Biochemist: The target is a Crp/Fnr family transcriptional regulator from Candidatus Puniceispirillum marinum, possibly just one domain of it. The site is a largely hydrophobic helical surface, bordered by loops and a bit of strand.

The target sequence is: MEFQIMVASNVIAEYLDLVRSLDNLNNHLGISHLTASETAILLAIAYNELSSGANTSLADLTLSKTDIRLIPRATLFRCLRTLTEKSLIKHVGNKRSGQYCLG

Our starting minibinder, with two helices and 76 residues, is: NLKSELRKLKEAVDRVIDKRIKSKKGKKKNKKKARKKMLIQFLKMKKQLESQRDQVLELIKEVRKKKKKEKKKKND

This is the structural model for those sequences.
Amino acid sequence: MEFQIMVASNVIAEYLDLVRSLDNLNNHLGISHLTASETAILLAIAYNELSSGANTSLADLTLSKTDIRLIPRATLFRCLRTLTEKSLIKHVGNKRSGQYCLG
Amino acid sequence: NLKSELRKLKEAVDRVIDKRIKSKKGKKKNKKKARKKMLIQFLKMKKQLESQRDQVLELIKEVRKKKKKEKKKKND
């Protein structure tokens, strides 16, 4: 029992070190202050831009196969506004276009 | 085996952190492109962390089960 507890404690310690490293990366990327919804939206926009060079439309976010589609529409707009105000994303075209990219 | 997988992922995260620090020191124009690339690396690592978290939780449950069985044996 004591040996098995020591092994589990070592695994837990490695896991916590990893969590701390990811939190540090979050800080170095300047996104540590974002909510979970804001972070998910930002990363979806970043992924689409880096993988295909495309803007992300509002429709892309609402039809996503990820947890983003579960975000209420009012919350989605609020998150996009916050990310835009923080210059992490930018709106492309006119105000009705619903197109976003990294800022 | 799980311990080694956790360590490997931590080392990968630390390497990305080092790259981010170096990119802030050296250049002004390339900083935006480097930041965007690092955001996608962060997403990949976060998804891998979620999988490893579930494995850690299973390990904890198995240790608790063994502890309960040994306590029951002592009482008998």

Structural biologist: Every structure and outcome here is computed rather than measured. Each round changes the binder, starting from the working design, the best one so far.

Biochemist: We begin with lysine 10 to arginine, leucine 43 to phenylalanine and arginine 53 to lysine. The old residues touch target Asp17 and Leu18, Leu43 and Tyr47, and Tyr15, respectively. Which design should bind more tightly?

Structural biologist: The variant is predicted to, and becomes the working design. Arg10 forms a salt bridge with target Glu14 and hydrogen bonds to Ser21 and the Asp17 backbone. Phe43 meets target Leu42, Leu43 and Ala46, while Lys53 only grazes Tyr15. Both the polar network and the larger hydrophobic side chain could help.

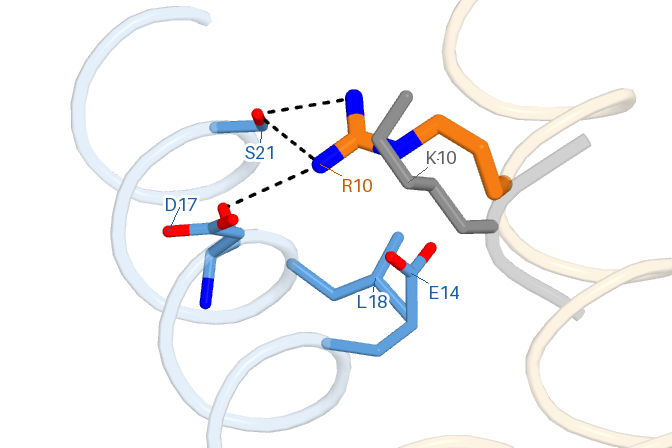
Lysine 10 to arginine, with the old side chain gray, the new one orange, and target Glu14, Asp17, Leu18 and Ser21 blue. Here and below, any dashes link polar atoms that lie close in one sampled model; some don't hold up in repeat predictions, and the text doesn't count them.

Biochemist: Now leucine 9 to phenylalanine, valine 63 to isoleucine and glutamate 70 to glutamine. Leu9 rests on target Leu18, Val63 skims the target's first helix, and Glu70 touches its Met1. Is the modelled complex strengthened or weakened?

Structural biologist: Weakened, so the working design stays. Phe9 still meets target Leu18, Ile63 reaches Ala8, and Gln70 leaves Met1, escaping a repulsion from Glu2. These contacts don't clearly explain the decline.

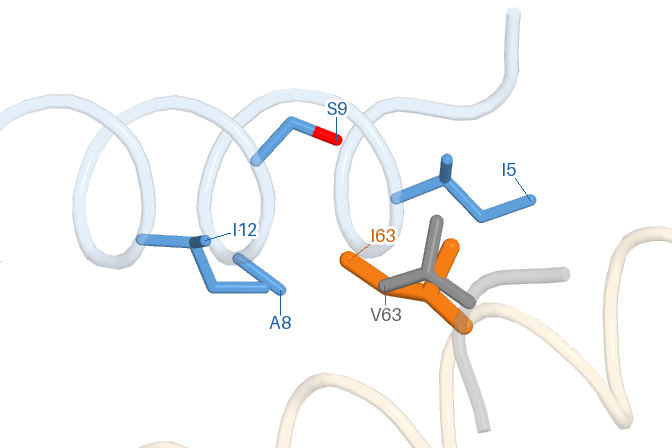
Valine 63 to isoleucine, near target Ile5, Ala8, Ser9 and Ile12.

Biochemist: Take isoleucine 17 to threonine, lysine 36 to histidine and isoleucine 40 to alanine. Ile17 touches target Leu25. The other two contact target Leu102, with Lys36 also bonding to its backbone and touching Gly103. How does predicted binding change?

Structural biologist: It improves, and all three carry forward. His36 lies against target Leu102 and hydrogen bonds to the Gly103 backbone, Ala40 sits on Ala46 and Leu50, and Thr17 makes only light contact. Shorter side chains may let the second helix settle closer.

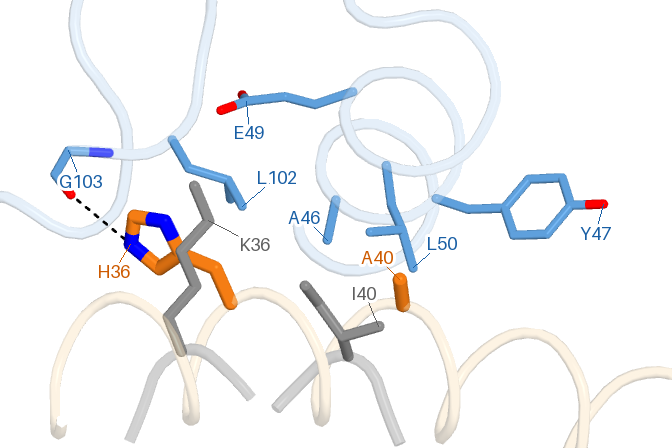
Lysine 36 to histidine and isoleucine 40 to alanine, near target Ala46, Leu50, Leu102 and Gly103.

Biochemist: Consider lysine 37 to arginine, leucine 39 to methionine and methionine 45 to arginine. Lys37 grazes target Leu50, Leu39 contacts target Leu29 and Leu43, and Met45 touches target Leu22. Is the prediction better, worse or the same?

Structural biologist: Far worse, with no reliable placement of the binder. Arg45 may bring charge to a greasy surface, and methionine may fit less snugly than leucine.

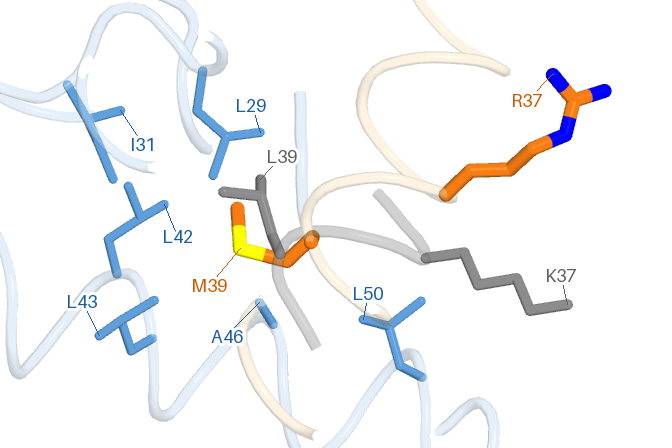
Leucine 39 to methionine and lysine 37 to arginine, near target Leu29, Leu43 and Leu50.

Biochemist: Next come valine 13 to glutamate, arginine 20 to tyrosine and lysine 37 to arginine. Val13 skims target Leu18, Ser21 and Leu22, Arg20 touches target His28 and bonds to its backbone, and Lys37 brushes target Leu50. Which is the tighter predicted binder?

Structural biologist: The working design, by far. Glu13 touches target Ser21, Tyr20 keeps the backbone bond and adds Leu29, and Arg37 finds no lasting partner. A carboxylate near leucines is a plausible cost, though Arg37 also appeared in the previous setback.

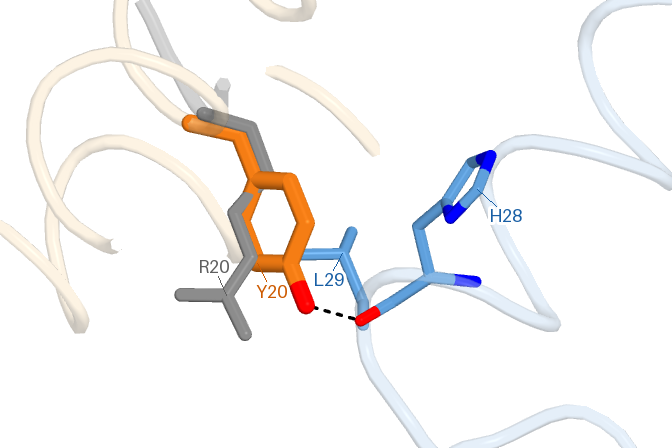
Arginine 20 to tyrosine, beside target His28 and Leu29.

Biochemist: What about leucine 6 to lysine, phenylalanine 43 to leucine and lysine 44 to serine? Leu6 contacts target Tyr15 and Leu18, Phe43 covers target Leu43, Ala44 and Tyr47, and Lys44 touches that tyrosine too. Should the complex strengthen or weaken?

Structural biologist: It is predicted to weaken sharply, and the binder's position becomes uncertain. Charge at position 6 and less cover for target Tyr47 could both contribute.

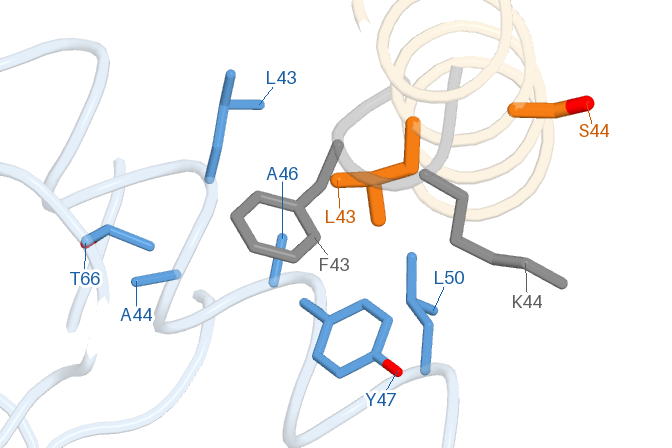
Phenylalanine 43 to leucine and lysine 44 to serine, near target Leu43, Ala44 and Tyr47.

Biochemist: Then arginine 35 to phenylalanine, glutamine 52 to aspartate and lysine 67 to glutamine. Arg35 hardly reaches target Leu29 and Leu88, Gln52 grazes target Tyr15, and Lys67 touches target Ile5. What happens to modelled binding?

Structural biologist: It gets a boost, making this the working design. Phe35 packs against both target leucines, while Asp52 stays marginal and Gln67 has no consistent contact. A ring suits those leucines better than a charge does, so Phe35 is the likeliest contributor, though it isn't tested alone.

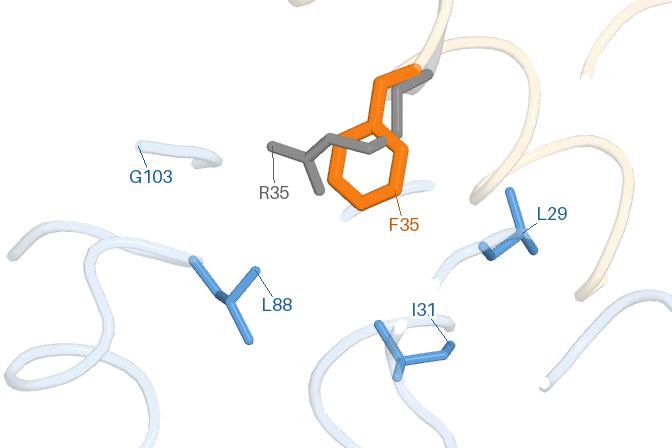
Arginine 35 to phenylalanine, near target Leu29, Ile31 and Leu88.

Biochemist: Try histidine 36 to arginine, leucine 49 to alanine and lysine 66 to serine. His36 holds target Leu102 and Gly103, and Leu49 contacts target Tyr15, Leu18, Val19 and Leu22. Lys66 bonds to target Gln4 and touches Ile5. Better, worse or the same?

Structural biologist: Much worse in the prediction, with no dependable pose. All three positions had contacts to lose, so the cause is unresolved.

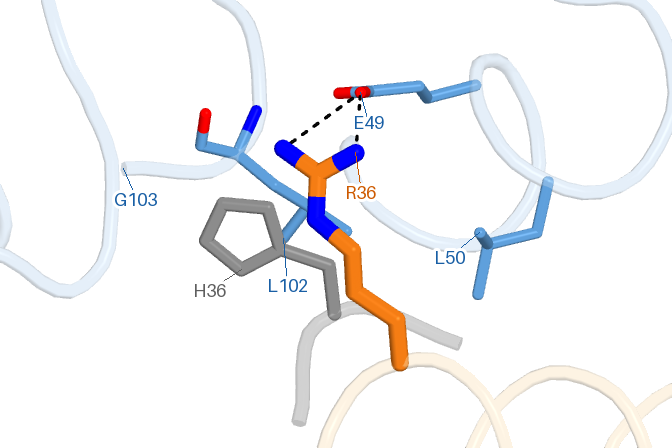
Histidine 36 to arginine, near target Leu50, Leu102 and Gly103.

Biochemist: Now phenylalanine 43 to leucine, aspartate 52 to isoleucine and leucine 59 to tyrosine. Phe43 covers target Leu43, Ala44 and Tyr47, Asp52 skims target Tyr15, and Leu59 contacts target Val11 and Ile12. Which design should hold tighter?

Structural biologist: The working design is strongly favored in the prediction. The binder's Leu43 keeps only target Leu43, Ile52 stays marginal, and Tyr59 shifts to target Ala8. Losing the ring at 43 again accompanies a large drop, though Tyr59 may also fit poorly.

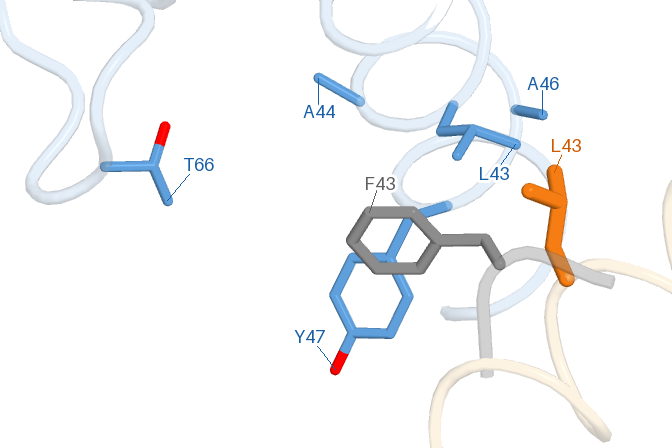
Phenylalanine 43 to leucine, near target Leu43, Ala44 and Tyr47.

Biochemist: Consider arginine 10 to tyrosine, histidine 36 to valine and phenylalanine 42 to histidine. Arg10 now pairs with target Asp17 and touches Leu18, and His36 holds the target's tail. Phe42 nestles among target Leu22, Leu25, Asn26, Leu29, Ile31 and Leu43. Is the predicted complex stronger or weaker?

Structural biologist: Far weaker, with no trustworthy arrangement. Polar histidine probably suits Phe42's greasy pocket badly, and the other changes remove side chains that made polar bonds.

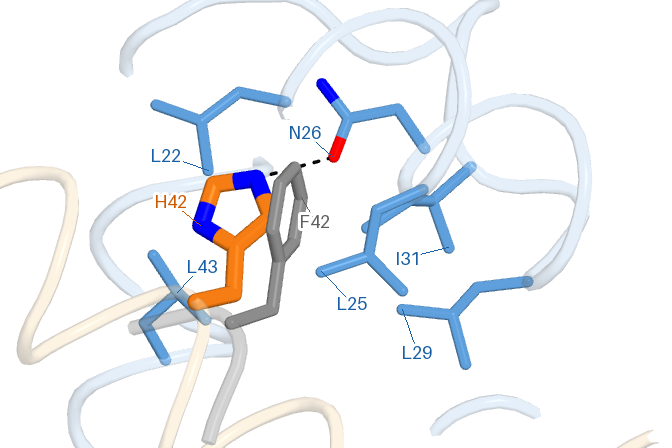
Phenylalanine 42 to histidine, among target Leu22, Leu25, Leu29, Ile31 and Leu43.

Biochemist: Take threonine 17 to isoleucine, lysine 32 to leucine and leucine 39 to isoleucine. Thr17 brushes target Leu25 and His28, Lys32 brushes target Gly103, and Leu39 contacts target Leu42 and Leu43. How should binding respond?

Structural biologist: Predicted binding erodes badly, leaving the pose undefined. Earlier designs docked with Ile17, so I suspect the other two more. Isoleucine branches nearer the backbone than leucine and may pack awkwardly at 39.

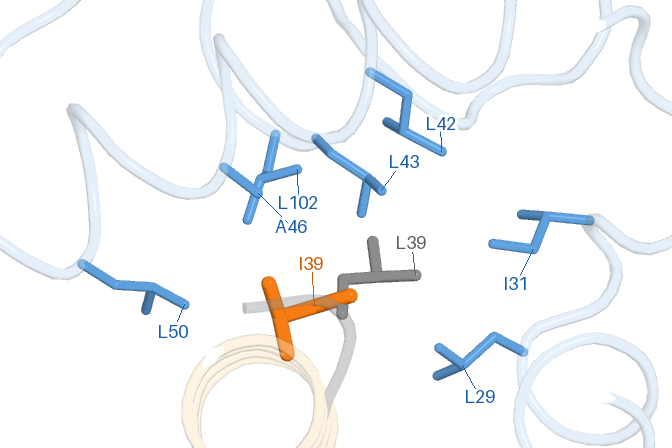
Leucine 39 to isoleucine, near target Leu29, Leu42, Leu43 and Ala46.

Biochemist: Next are histidine 36 to valine, lysine 46 to isoleucine and valine 63 to serine. His36 contacts target Leu102 and Gly103, Lys46 skims target Leu22, Thr39 and Leu43, and Val63 skims the target's first helix. Better, worse or unchanged?

Structural biologist: The prediction is far worse, without a convincing pose. The other two residues made little contact, so losing His36 is the leading suspect.

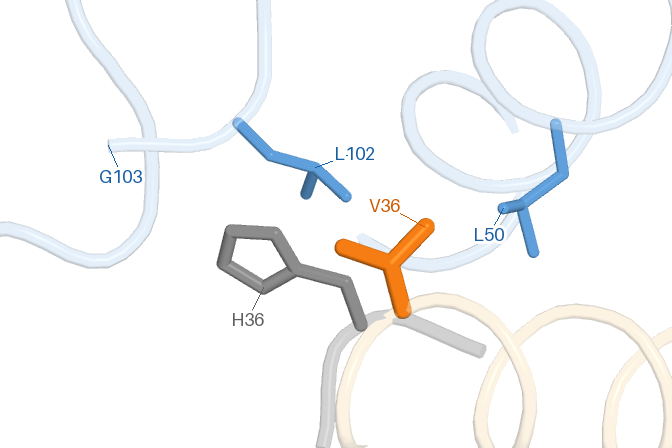
Histidine 36 to valine, near target Leu50, Leu102 and Gly103.

Biochemist: Now leucine 9 to glycine, phenylalanine 43 to tryptophan and lysine 44 to glutamate. Leu9 touches target Leu18, Phe43 covers target Leu43, Ala44 and Tyr47, and Lys44 touches that tyrosine. Which is expected to bind more tightly?

Structural biologist: Neither; they look equivalent, so the working design stays. Trp43 keeps the same partners, Glu44 still touches target Tyr47, and Gly9 mostly lets go of Leu18. Position 43 seems to accept a larger ring, while the charge at 44 may matter little.

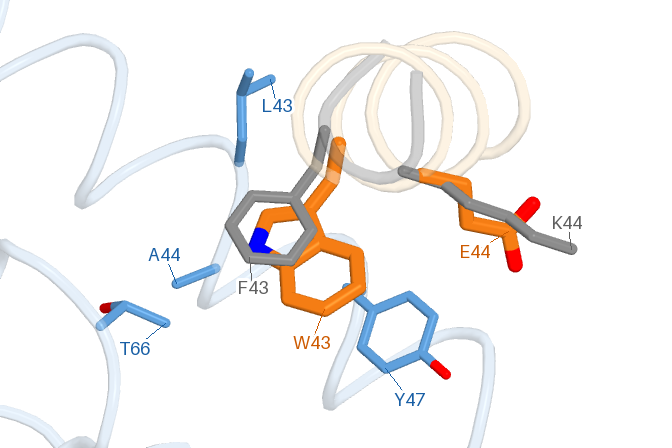
Phenylalanine 43 to tryptophan and lysine 44 to glutamate, near target Leu43, Ala44 and Tyr47.

Biochemist: Then lysine 53 to serine, valine 56 to glutamine and leucine 59 to tyrosine. Lys53 grazes target Tyr15, Val56 rests on it, and Leu59 contacts target Val11 and Ile12. Does the modelled complex strengthen or weaken?

Structural biologist: It weakens greatly, and the docking is unreliable. Larger, more polar side chains at 56 and 59 probably suit this hydrophobic stretch poorly.

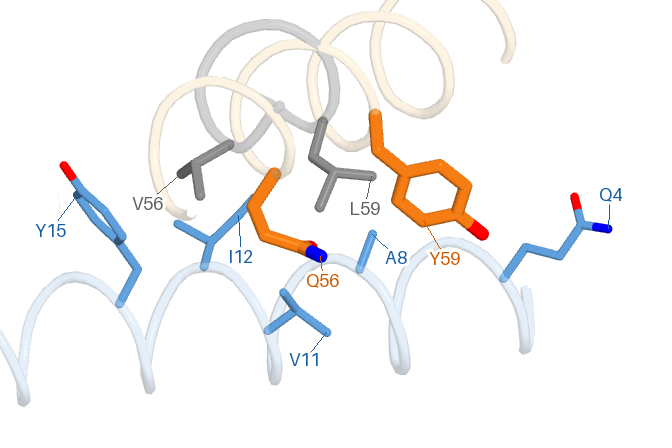
Leucine 59 to tyrosine and valine 56 to glutamine, overlaid on the earlier design's pose near target Val11, Ile12 and Tyr15.

Biochemist: Try leucine 9 to valine, arginine 10 to alanine and leucine 39 to valine. Leu9 and Arg10 touch target Leu18, Arg10 also pairs with Asp17, and Leu39 contacts target Leu42 and Leu43. What is the predicted effect?

Structural biologist: Binding erodes severely, with no settled pose. Since glycine was tolerated at 9, losing Arg10 or Leu39 seems the likelier cause.

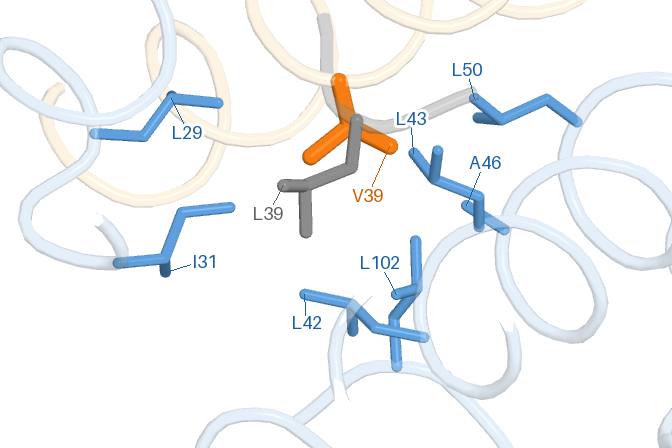
Leucine 39 to valine, near target Leu29, Leu42, Leu43 and Ala46.

Biochemist: What about lysine 32 to leucine, lysine 46 to tryptophan and valine 56 to isoleucine? Lys32 brushes target Gly103, Lys46 skims target Leu22, Thr39 and Leu43, and Val56 rests on target Tyr15. Better, worse or the same?

Structural biologist: Far worse as modelled, with no secure placement. The contacts offer no clear explanation, but adding hydrophobic bulk is evidently not enough.

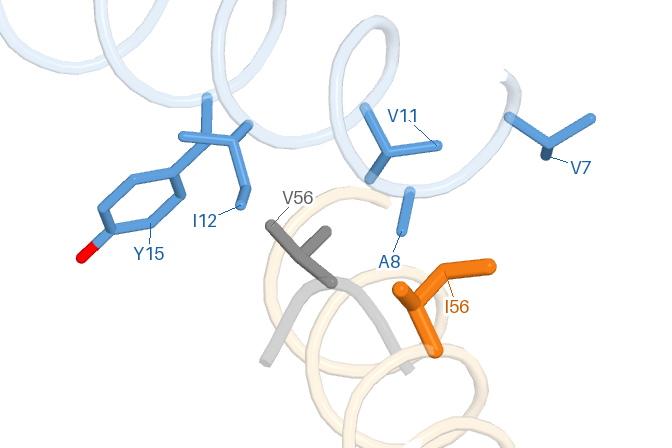
Valine 56 to isoleucine, near target Val11, Ile12 and Tyr15.

Biochemist: Consider leucine 2 to tyrosine, alanine 40 to leucine and isoleucine 60 to valine. The old residues touch target Val11, Ala46 and Leu50, and Ile12, respectively. Which design is predicted to bind more tightly?

Structural biologist: The working design, by a wide margin. Tyr2 and Val60 keep their partners, but Leu40 retains only target Leu50. His36 loses its bond to target Gly103, and Leu39 leaves target Leu43. Bulk at 40 may wedge the helix away.

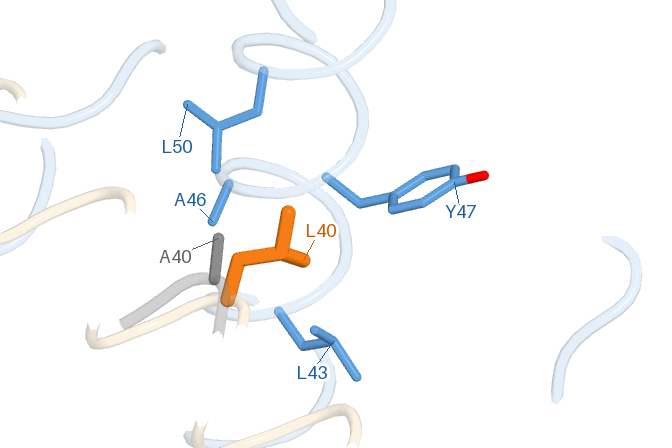
Alanine 40 to leucine, near target Leu43, Ala46, Tyr47 and Leu50.

Biochemist: Now lysine 3 to alanine, leucine 49 to alanine and lysine 68 to glycine. Lys3 touches target Val11, Leu49 contacts target Tyr15, Leu18, Val19 and Leu22, and Lys68 has no regular partner. Is the predicted complex strengthened or weakened?

Structural biologist: Strengthened, and this becomes the working design. Ala3 keeps target Val11, Ala49 makes only faint contact, and Gly68 stays free. Binder Val13 gains target Leu25 and Asp14 bonds to target Ser21, perhaps because the helices reseat. So Ala49 alone is unlikely to explain the earlier drop when positions 36 and 66 also changed.

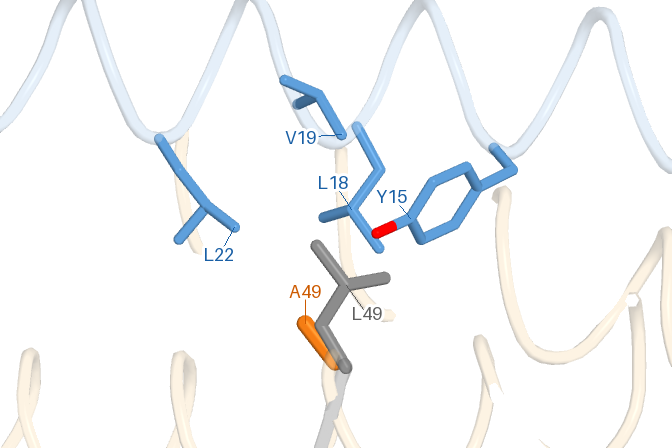
Leucine 49 to alanine, near target Tyr15, Leu18, Val19 and Leu22.

Biochemist: Take methionine 38 to glutamine, valine 56 to threonine and glutamate 70 to aspartate. These touch target Leu29, Val11 and Tyr15, and Met1, respectively. How does modelled binding change?

Structural biologist: It falls steeply, with no credible pose. Glutamine and threonine put polar groups where nonpolar side chains met the target, which may be costly.

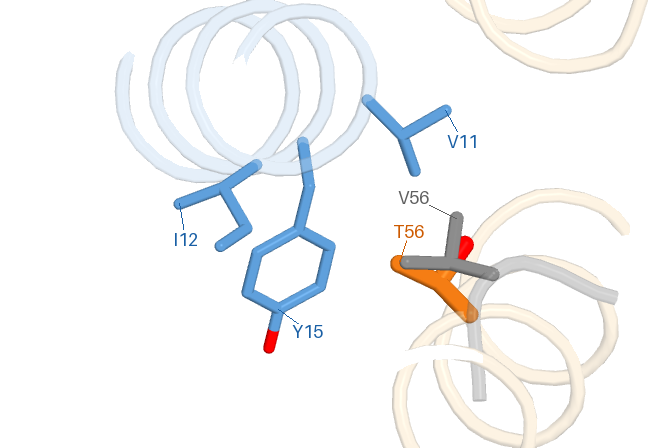
Valine 56 to threonine, near target Val11, Ile12 and Tyr15.

Biochemist: Which design comes out best overall?

Structural biologist: The one combining rounds 1, 3, 7 and 18. Its predicted binding is far better than the starting design's, and its interface is modelled with confidence.

Its sequence is: NLASELRKLREAVDRVTDKRIKSKKGKKKNKKKAFHKMLAQFFKMKKQAESDKDQVLELIKEVRKKQGKEKKKKND

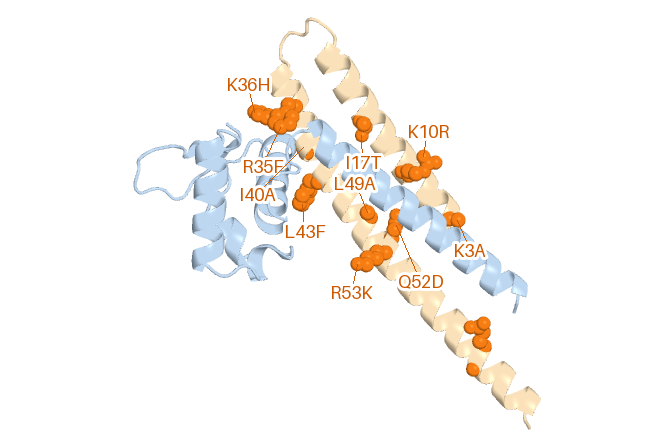
The final complex, with the target pale blue, the binder pale orange, and side chains that differ from the start as orange spheres.

Biochemist: What does this target want from a binder?

Structural biologist: The predictions favor a closely fitted hydrophobic core on the binder's second helix. That means Phe42 in the pocket around target Leu25 and Leu29, Leu39 against target Leu42 and Leu43, Phe35 against target Leu29 and Leu88, and an aromatic ring at 43 beside target Tyr47. They favor a small residue at 40 and tolerate one at 49.

Along the target's first helix, they favor nonpolar Leu6, Val13, Val56 and Leu59. At the edges, they favor Arg10 near target Asp17 and His36 bonding to the target's Gly103 backbone.

Variants that replace Leu39, His36 or Val56, enlarge Ala40, or put charged or polar groups on the hydrophobic contacts fare badly in the predictions. Because the changes always come in groups, each preference for a single position remains an inference.